Mutating a nanobody against a bacterial histidine triad nucleotide-binding protein

Target sequence: MKQENARASDGQKEDCIFCTIANGSTDAEVVYETDETIFFHDISPKASVHVVGITKMHVRSLTEAVEQNIELAAQLLKDITVVADKLGLTEGGYRVVTNVGSNAGQEVQHLHWHILGGERLGPLRCVI

Starting nanobody, numbered sequentially like the target: QVQLQQSGGGLVQAGGSLRLSCAASGRTFSGISFGWFRQAPGKEREFVGGILSKSGSTTYADSVRGRFTISRDDAKATVYLQMNSLKPEDTAVYYCATDGFAVVAYNANFYAIWGQGTQVTVSS

This is the structural model for those sequences.
Amino acid sequence: MKQENARASDGQKEDCIFCTIANGSTDAEVVYETDETIFFHDISPKASVHVVGITKMHVRSLTEAVEQNIELAAQLLKDITVVADKLGLTEGGYRVVTNVGSNAGQEVQHLHWHILGGERLGPLRCVI
Amino acid sequence: QVQLQQSGGGLVQAGGSLRLSCAASGRTFSGISFGWFRQAPGKEREFVGGILSKSGSTTYADSVRGRFTISRDDAKATVYLQMNSLKPEDTAVYYCATDGFAVVAYNANFYAIWGQGTQVTVSS
């Protein structure tokens, strides 16, 4: 019998997997962490290096972050460049992706950026 | 530039406790986060834990969670590692590290600034 989780009253979204990674309730392979952001390896990597960077505060997407907390969005972008450099991706190059909405394939409603590199990446879009 | 001077350590029996200190000098201590690492003979440096800048939030490797506590004292510009319930497998040289920013990295390769190391030996 599975035990259903009760919602916490702390102001975080309890049913958001990225919020639970940010507050330490869910284990992740963390590589880099600040007071505002956390970066971890993707569990199903799409490149030799595939890291996900998130805000610790719950904001749903790039659109929401720009509208409500542009400084946090800027901090995440700055941290992306630092992480990519420390992962050794600067010389060979890397791709950064954030998806907004269902047409883009956003599956988690919490702002996240993918950092992909460590090998030659395929075309930006390879399906019709 | 930031320099890190470590102290503490030594020989202790299993179940015992030790506190390591890491004093920072040079530039501002405030706004800088720190990591603790350890290296057993013949092994790579492994992450022990870290402490974020002004929030003081801490994180720990699974092998030490609940036994080790990291703290900071801004007035003394010092980071501490309190090690309780020590086990023989905790025997290692312990290092504090920083890159001079408000970040905790879990991979030793992210850090450029290291303390000199402090030997901890836990006998059975």

All structures and binding effects here are computed predictions, not measurements.

1. The first candidate makes three mutations in the binder: Lys54→Arg in CDR2, and Val103→Ala and Ala112→Asp in CDR3. Lys54 grazes target Asp35, Val103 rests against target Tyr32 and Thr34, and Ala112 has no lasting contact. Would these mutations disrupt binding? Result: No, predicted binding is greatly enhanced, and this becomes the running best. Arg54 forms a salt bridge with target Glu36, Ala103 keeps the contact with target Tyr32, and Asp112 brushes target Lys86. Better charge pairing is a plausible reason, though no single mutation can take the credit.

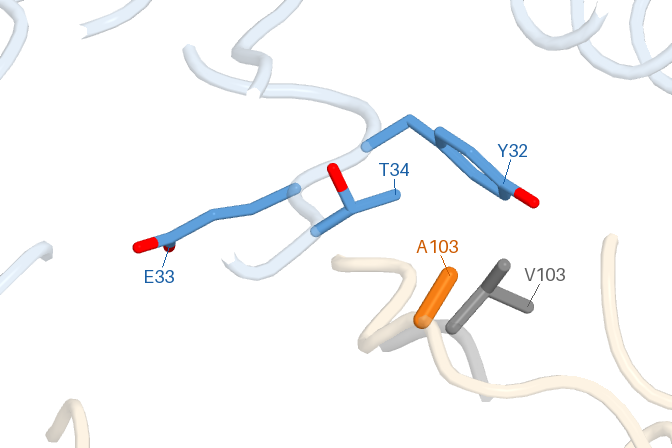
Val103→Ala beside target Tyr32, Glu33 and Thr34, with the old side chain gray, the new one orange and target residues blue. Each close-up shows one of several predicted models, with close polar atoms joined by dashes; the text counts only contacts that most of the models share.

2. In the binder's CDR3, Phe101 grazes target Tyr32, while Phe110 lies against target Val31, Tyr32, Lys86 and Leu87 and makes a backbone hydrogen bond to that lysine. Do you think Phe101→Tyr with Phe110→Val pushes affinity up or down? Result: Far down, by prediction, so the running best stands. Both new residues meet target Lys86, but position 110 loses its hydrogen bond and its other partners. Valine, short and branched near the backbone, may sit poorly here, although the tyrosine could also contribute.

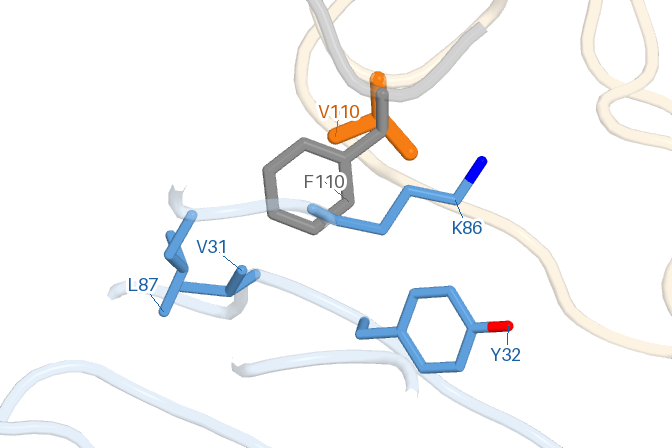
Phe110→Val with target Val31, Tyr32, Lys86 and Leu87.

3. Binder Ser55, in CDR2, hydrogen-bonds to target Asp35 through both backbone and side chain. Is Ser55→Arg harmful or helpful? Result: Harmful to predicted binding, and it is dropped. Arg55 only skims target Asp35, and the hydrogen bonds are gone. An opposite charge looks attractive on paper, but a small hydroxyl probably fits this carboxylate at a distance where a long arginine cannot.

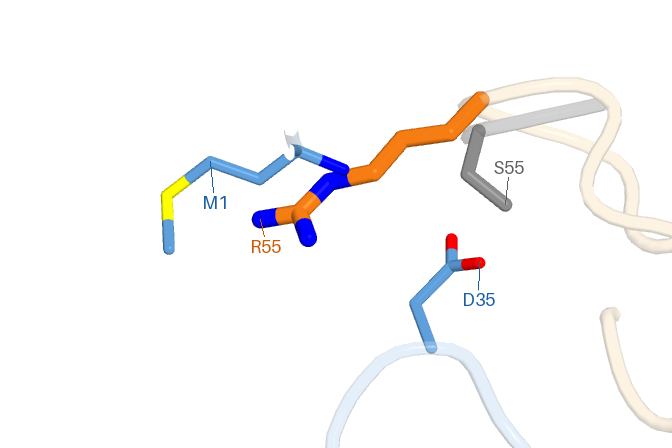
Ser55→Arg with target Met1 and Asp35.

4. Binder Leu52, in CDR2, lies along target Glu33, Thr34 and Asp35. In CDR3, Ala105 lightly touches target Val31 and Tyr32, and Phe110 contacts both of those as well as target Lys86 and Leu87. Does combining Leu52→Val, Ala105→Gly and Phe110→Leu raise, lower or preserve binding? Result: It lowers predicted binding sharply, and none is kept. The candidate cannot be placed reliably on the target, so its contacts are unknown. Trimming three side chains at once may remove too much packing, but their effects cannot be separated.

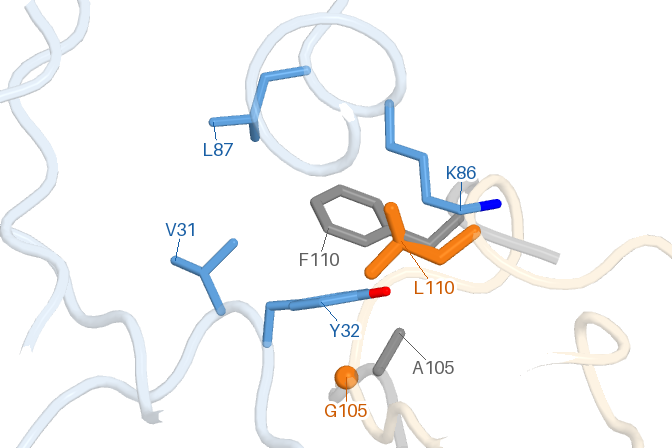
Phe110→Leu and Ala105→Gly with target Val31, Tyr32, Lys86 and Leu87.

5. Now Ala105, the binder residue just touching target Val31 and Tyr32, changes alone. How would you categorise Ala105→Pro: affinity-enhancing, affinity-reducing or affinity-neutral? Result: About neutral, as modelled, and the running best keeps alanine. Pro105 settles against target Tyr32, while binder Phe110 loses its contact with that ring. The gain and the loss may roughly cancel.

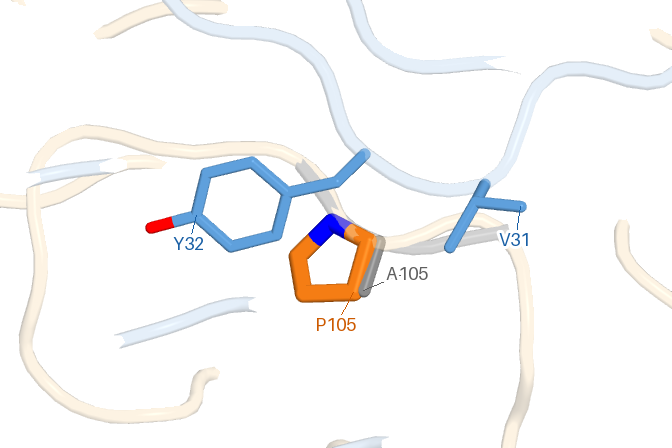
Ala105→Pro with target Val31 and Tyr32.

6. Ala105→Ser adds a hydroxyl to the same binder position, next to target Val31 and Tyr32. Would it disrupt binding? Result: Yes, binding is predicted to weaken, so alanine stays. Ser105 hydrogen-bonds to the backbone of target Val31, but binder Tyr106 loses both its backbone bond to that valine and its hydrogen bond to target Glu33. The new bond seems to come at the expense of more useful ones next door.

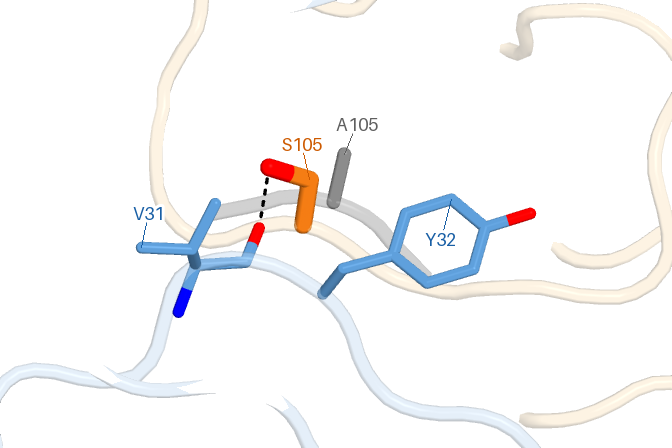
Ala105→Ser with target Val31 and Tyr32.

7. Consider binder Tyr106 itself, in CDR3. It rests on target Val30 and Val31, pairs backbone to backbone with the latter, and hydrogen-bonds to target Glu33. In your opinion, does Tyr106→Leu move affinity up or down? Result: Down, in the prediction, and tyrosine is retained. Leu106 makes only glancing contact with the two valines, and neither hydrogen bond survives. Leucine lacks the flat ring and hydroxyl that probably let tyrosine cover a nonpolar patch while reaching an acid.

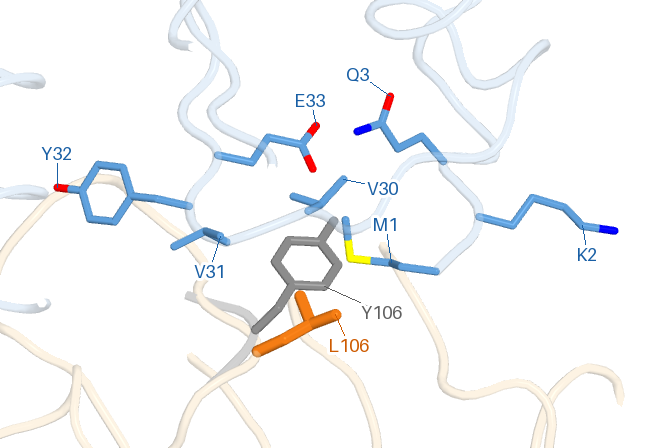
Tyr106→Leu with target Val30 to Glu33 and Met1 to Gln3.

8. In the binder's CDR3, Ala103 sits against target Tyr32, Val104 shares a backbone hydrogen bond with target Glu33, and Asp112 brushes target Lys86. Are Ala103→Val, Val104→Ile and Asp112→Ser together harmful or helpful? Result: Very harmful to computed binding, and all are discarded. No dependable bound structure emerges, so contacts cannot explain the loss. Extra bulk against the target strand or the missing negative charge might be responsible.

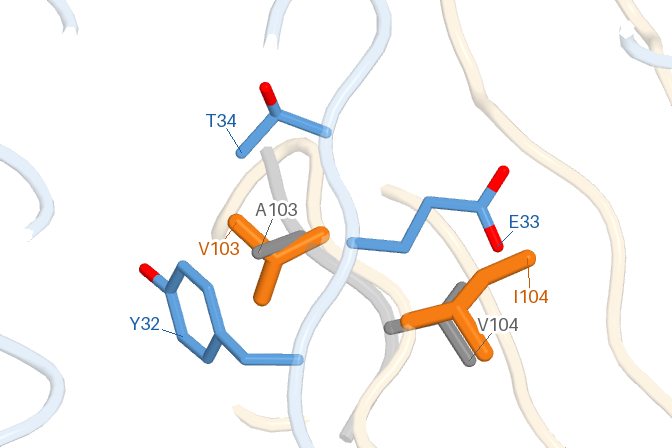
Ala103→Val and Val104→Ile with target Tyr32, Glu33 and Thr34.

9. Binder Asn107, in CDR3, has only a faint contact with target Val31. Can you say whether Asn107→Glu raises, lowers or preserves binding? Result: It raises predicted binding and joins the running best. Glu107 hydrogen-bonds to target His41, and binder framework residue Arg65 gains a contact with target Lys2. Glutamate is longer than asparagine and a good hydrogen-bond acceptor, which likely lets it reach the histidine.

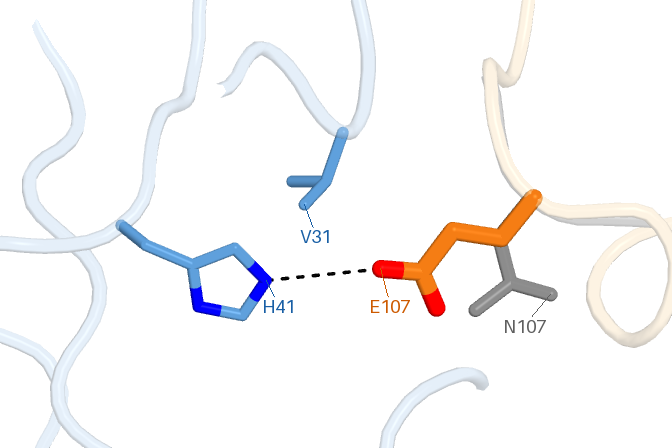
Asn107→Glu with target Val31 and His41.

10. With Glu107 in place, binder Tyr106 lies against target Met1, Val30 and Val31, and still hydrogen-bonds to target Val31 and Glu33. Is Tyr106→Leu in this setting affinity-enhancing, affinity-reducing or affinity-neutral? Result: Affinity-reducing, as computed, so the running best is unchanged. Leu106 keeps the backbone bond and the packing against target Val30, but the bond to target Glu33 disappears, as does the one from binder Glu107 to target His41. Backbone pairing alone appears insufficient here.

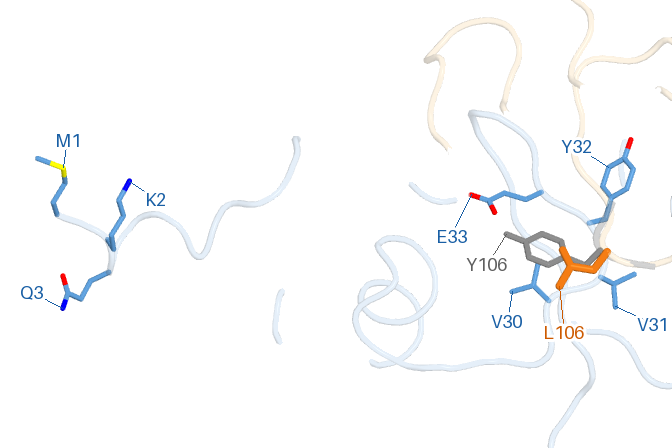
Tyr106→Leu with target Met1 to Gln3 and Val30 to Glu33.

11. Binder Phe101 now leans on target Val82, and Tyr106 holds target Met1, Val30, Val31 and Glu33. Would Phe101→Lys with Tyr106→Asp disrupt binding? Result: Yes, modelled binding is severely disrupted, and neither is kept. The bound position is too uncertain to read contacts from. Aspartate would remove the ring from the target valines and put a negative charge near target Glu33, a plausible penalty, but the lysine's share is unknown.

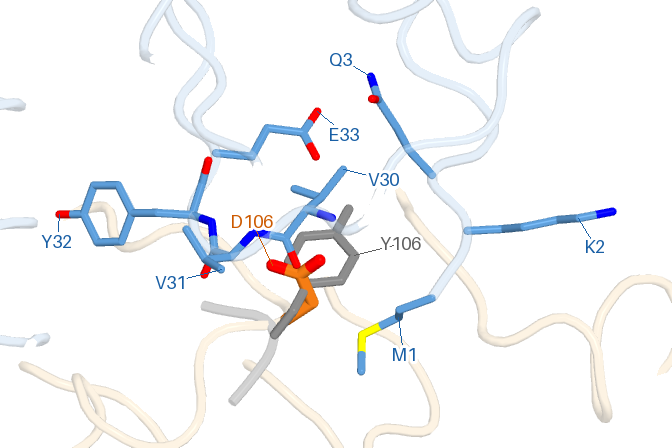
Tyr106→Asp, overlaid on the earlier design's pose, with target Met1 to Gln3 and Val30 to Glu33.

12. Binder Gly31, in CDR1, makes no consistent contact with the target. Which way would you expect Gly31→Thr to push affinity, up or down? Result: Up, according to the prediction, and this candidate becomes the running best. Thr31 has no lasting target contact either, so the contacts do not explain the gain. Replacing a flexible glycine might steady the loop, but that is conjecture.

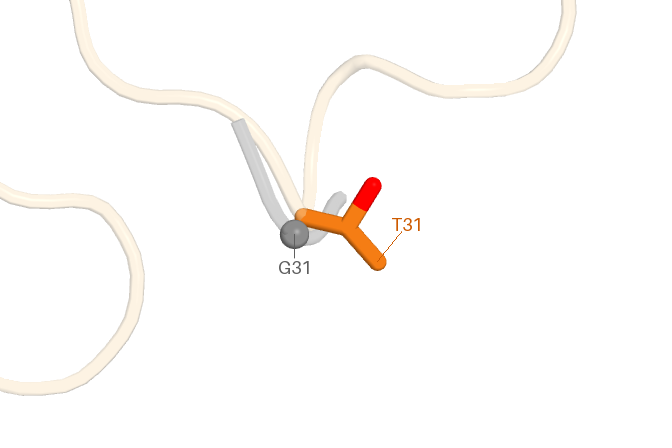
Gly31→Thr, with no target residue near enough to draw.

13. In this running best, binder Ser55 still holds target Asp35 through backbone and side-chain hydrogen bonds. Is Ser55→Arg helpful or harmful here? Result: Harmful, as modelled, and serine stays. Arg55 hardly reaches the aspartate, binder Arg54 loses its packing against that same residue, and binder Asp99 loses its packing against target Lys86. The larger residue seems to unsettle contacts beyond its own.

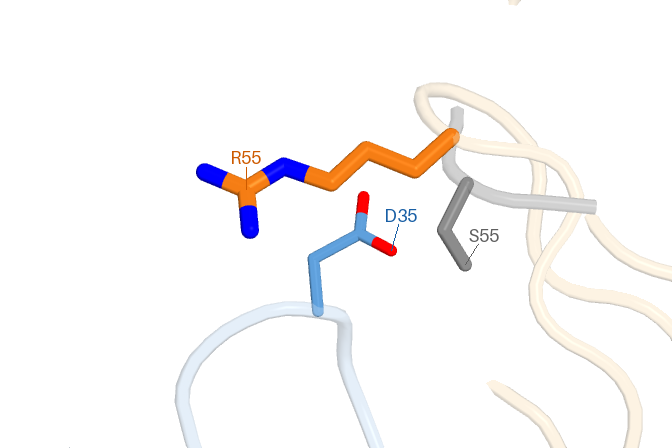
Ser55→Arg with target Asp35.

14. This candidate combines Ser55→Arg, Ala105→Ser and Tyr106→Arg. Beforehand, binder Ser55 bonds to target Asp35, Ala105 grazes target Val31 and Tyr32, and Tyr106 engages target Val30, Val31 and Glu33. Is binding raised, lowered or preserved? Result: Predicted binding is greatly lowered, and the running best stands. Arg55 rests on target Asp35 without hydrogen bonds, Ser105 bonds to the backbone of target Val31, and Arg106 merely skims the valines. Binder Asp99 also loses its packing and salt bridge with target Lys86. The first two mutations were each unfavorable alone, so Arg106 need not account for the whole loss.

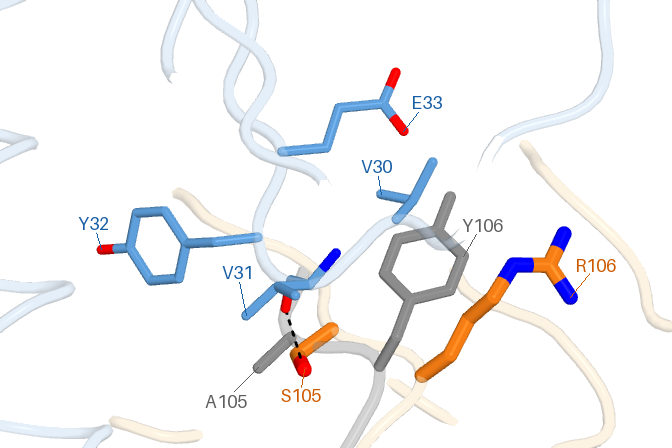
Tyr106→Arg and Ala105→Ser with target Val30, Val31, Tyr32 and Glu33.

15. In the binder's CDR3, Ala102 lightly touches target Glu33 and Thr34, Val104 pairs with the backbone of target Glu33, and Tyr106 bonds to that glutamate while covering target Val30 and Val31. Would you class Ala102→Gly, Val104→Ile and Tyr106→Phe together as enhancing, reducing or neutral? Result: Affinity-reducing, by prediction, and none is carried forward. The backbone pairing and ring packing survive, and Gly102 grazes target Glu33 to Asp35, but Phe106 has no hydroxyl to offer the glutamate. Salt bridges from binder Arg54 to target Asp35 and from binder Asp99 to target Lys86 also vanish. These polar losses may explain the drop, though no one mutation is isolated.

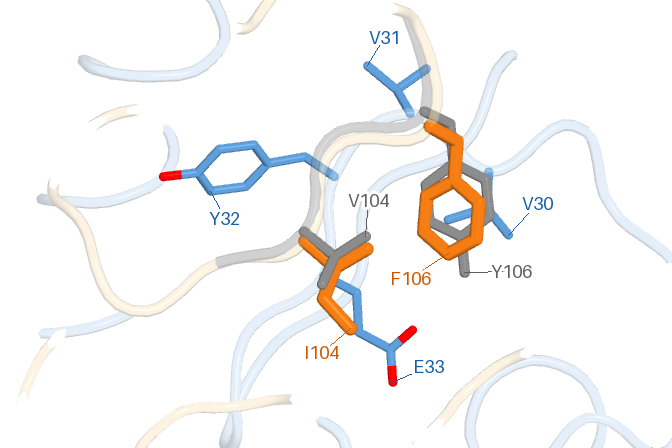
Tyr106→Phe and Val104→Ile with target Val30, Val31, Tyr32 and Glu33.

16. Binder Phe101 sits against target Val82 and Lys86. Phe110 contacts target Val31, Tyr32, Lys86 and Leu87, with a backbone hydrogen bond to the lysine. Would Phe101→Gln with Phe110→Leu disrupt binding? Result: No, predicted binding is enhanced, and both enter the running best. Gln101 only brushes target Tyr32 and Lys86. Leu110 keeps just the packing and backbone bond to target Lys86, while binder Ala105 now settles against target Tyr32. Removing two rings may let the loop seat differently, though neither mutation was tried alone. Leu110 also appeared in candidate 4, so that loss probably depended on the residues accompanying it.

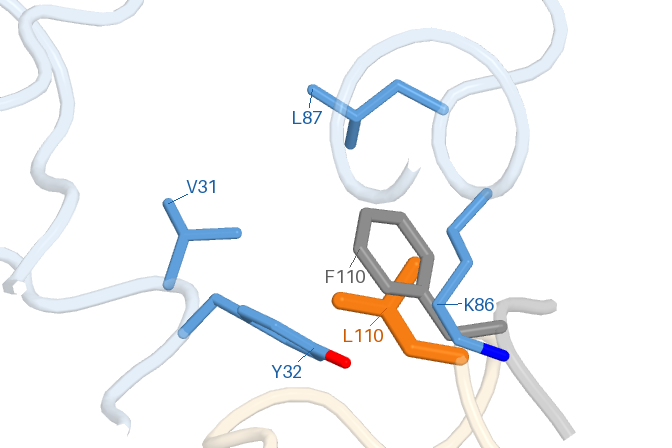
Phe110→Leu with target Val31, Tyr32, Lys86 and Leu87.

Candidate 16 is the best design overall, with a confidently modelled interface and far better predicted binding than the starting nanobody. It carries Gly31→Thr, Lys54→Arg, Phe101→Gln, Val103→Ala, Asn107→Glu, Phe110→Leu and Ala112→Asp.

Final sequence: QVQLQQSGGGLVQAGGSLRLSCAASGRTFSTISFGWFRQAPGKEREFVGGILSRSGSTTYADSVRGRFTISRDDAKATVYLQMNSLKPEDTAVYYCATDGQAAVAYEANLYDIWGQGTQVTVSS

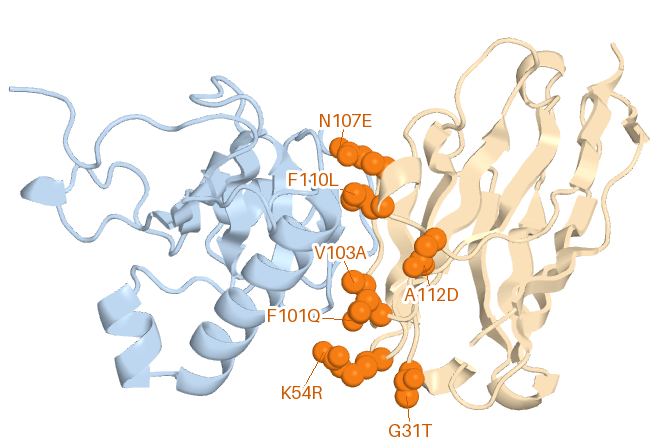
The final complex, with the target pale blue, the binder pale orange and side chains that differ from the start as orange spheres.

What, then, does this target want from a binder? The predictions favor a CDR3 that pairs with the target strand from Val31 to Glu33 through the backbones of binder Val104 and Tyr106. Tyrosine is preferred at 106, with a ring for the target valines and a hydroxyl for target Glu33. Small nonpolar residues at binder positions 103 and 105 suit target Tyr32.

Around this core, the predictions favor matched polar partners: binder Arg54 for target Asp35 and Glu36, Ser55 for target Asp35, Glu107 for target His41, and Asp99 for target Lys86. Binder Leu52 supplies packing against target Thr34 and Asp35. Position 110 holds target Lys86 and need not be aromatic, at least when leucine there is paired with Gln101. Threonine is favored at binder position 31, for reasons the contacts do not show.

The same predictions argue against arginine at binder position 55, serine at 105 and leucine at 106. Charged residues or phenylalanine at 106, isoleucine at 104, glycine at 105, and valine at 52 or 110 appeared only in unfavorable combinations, so the case against each is less certain.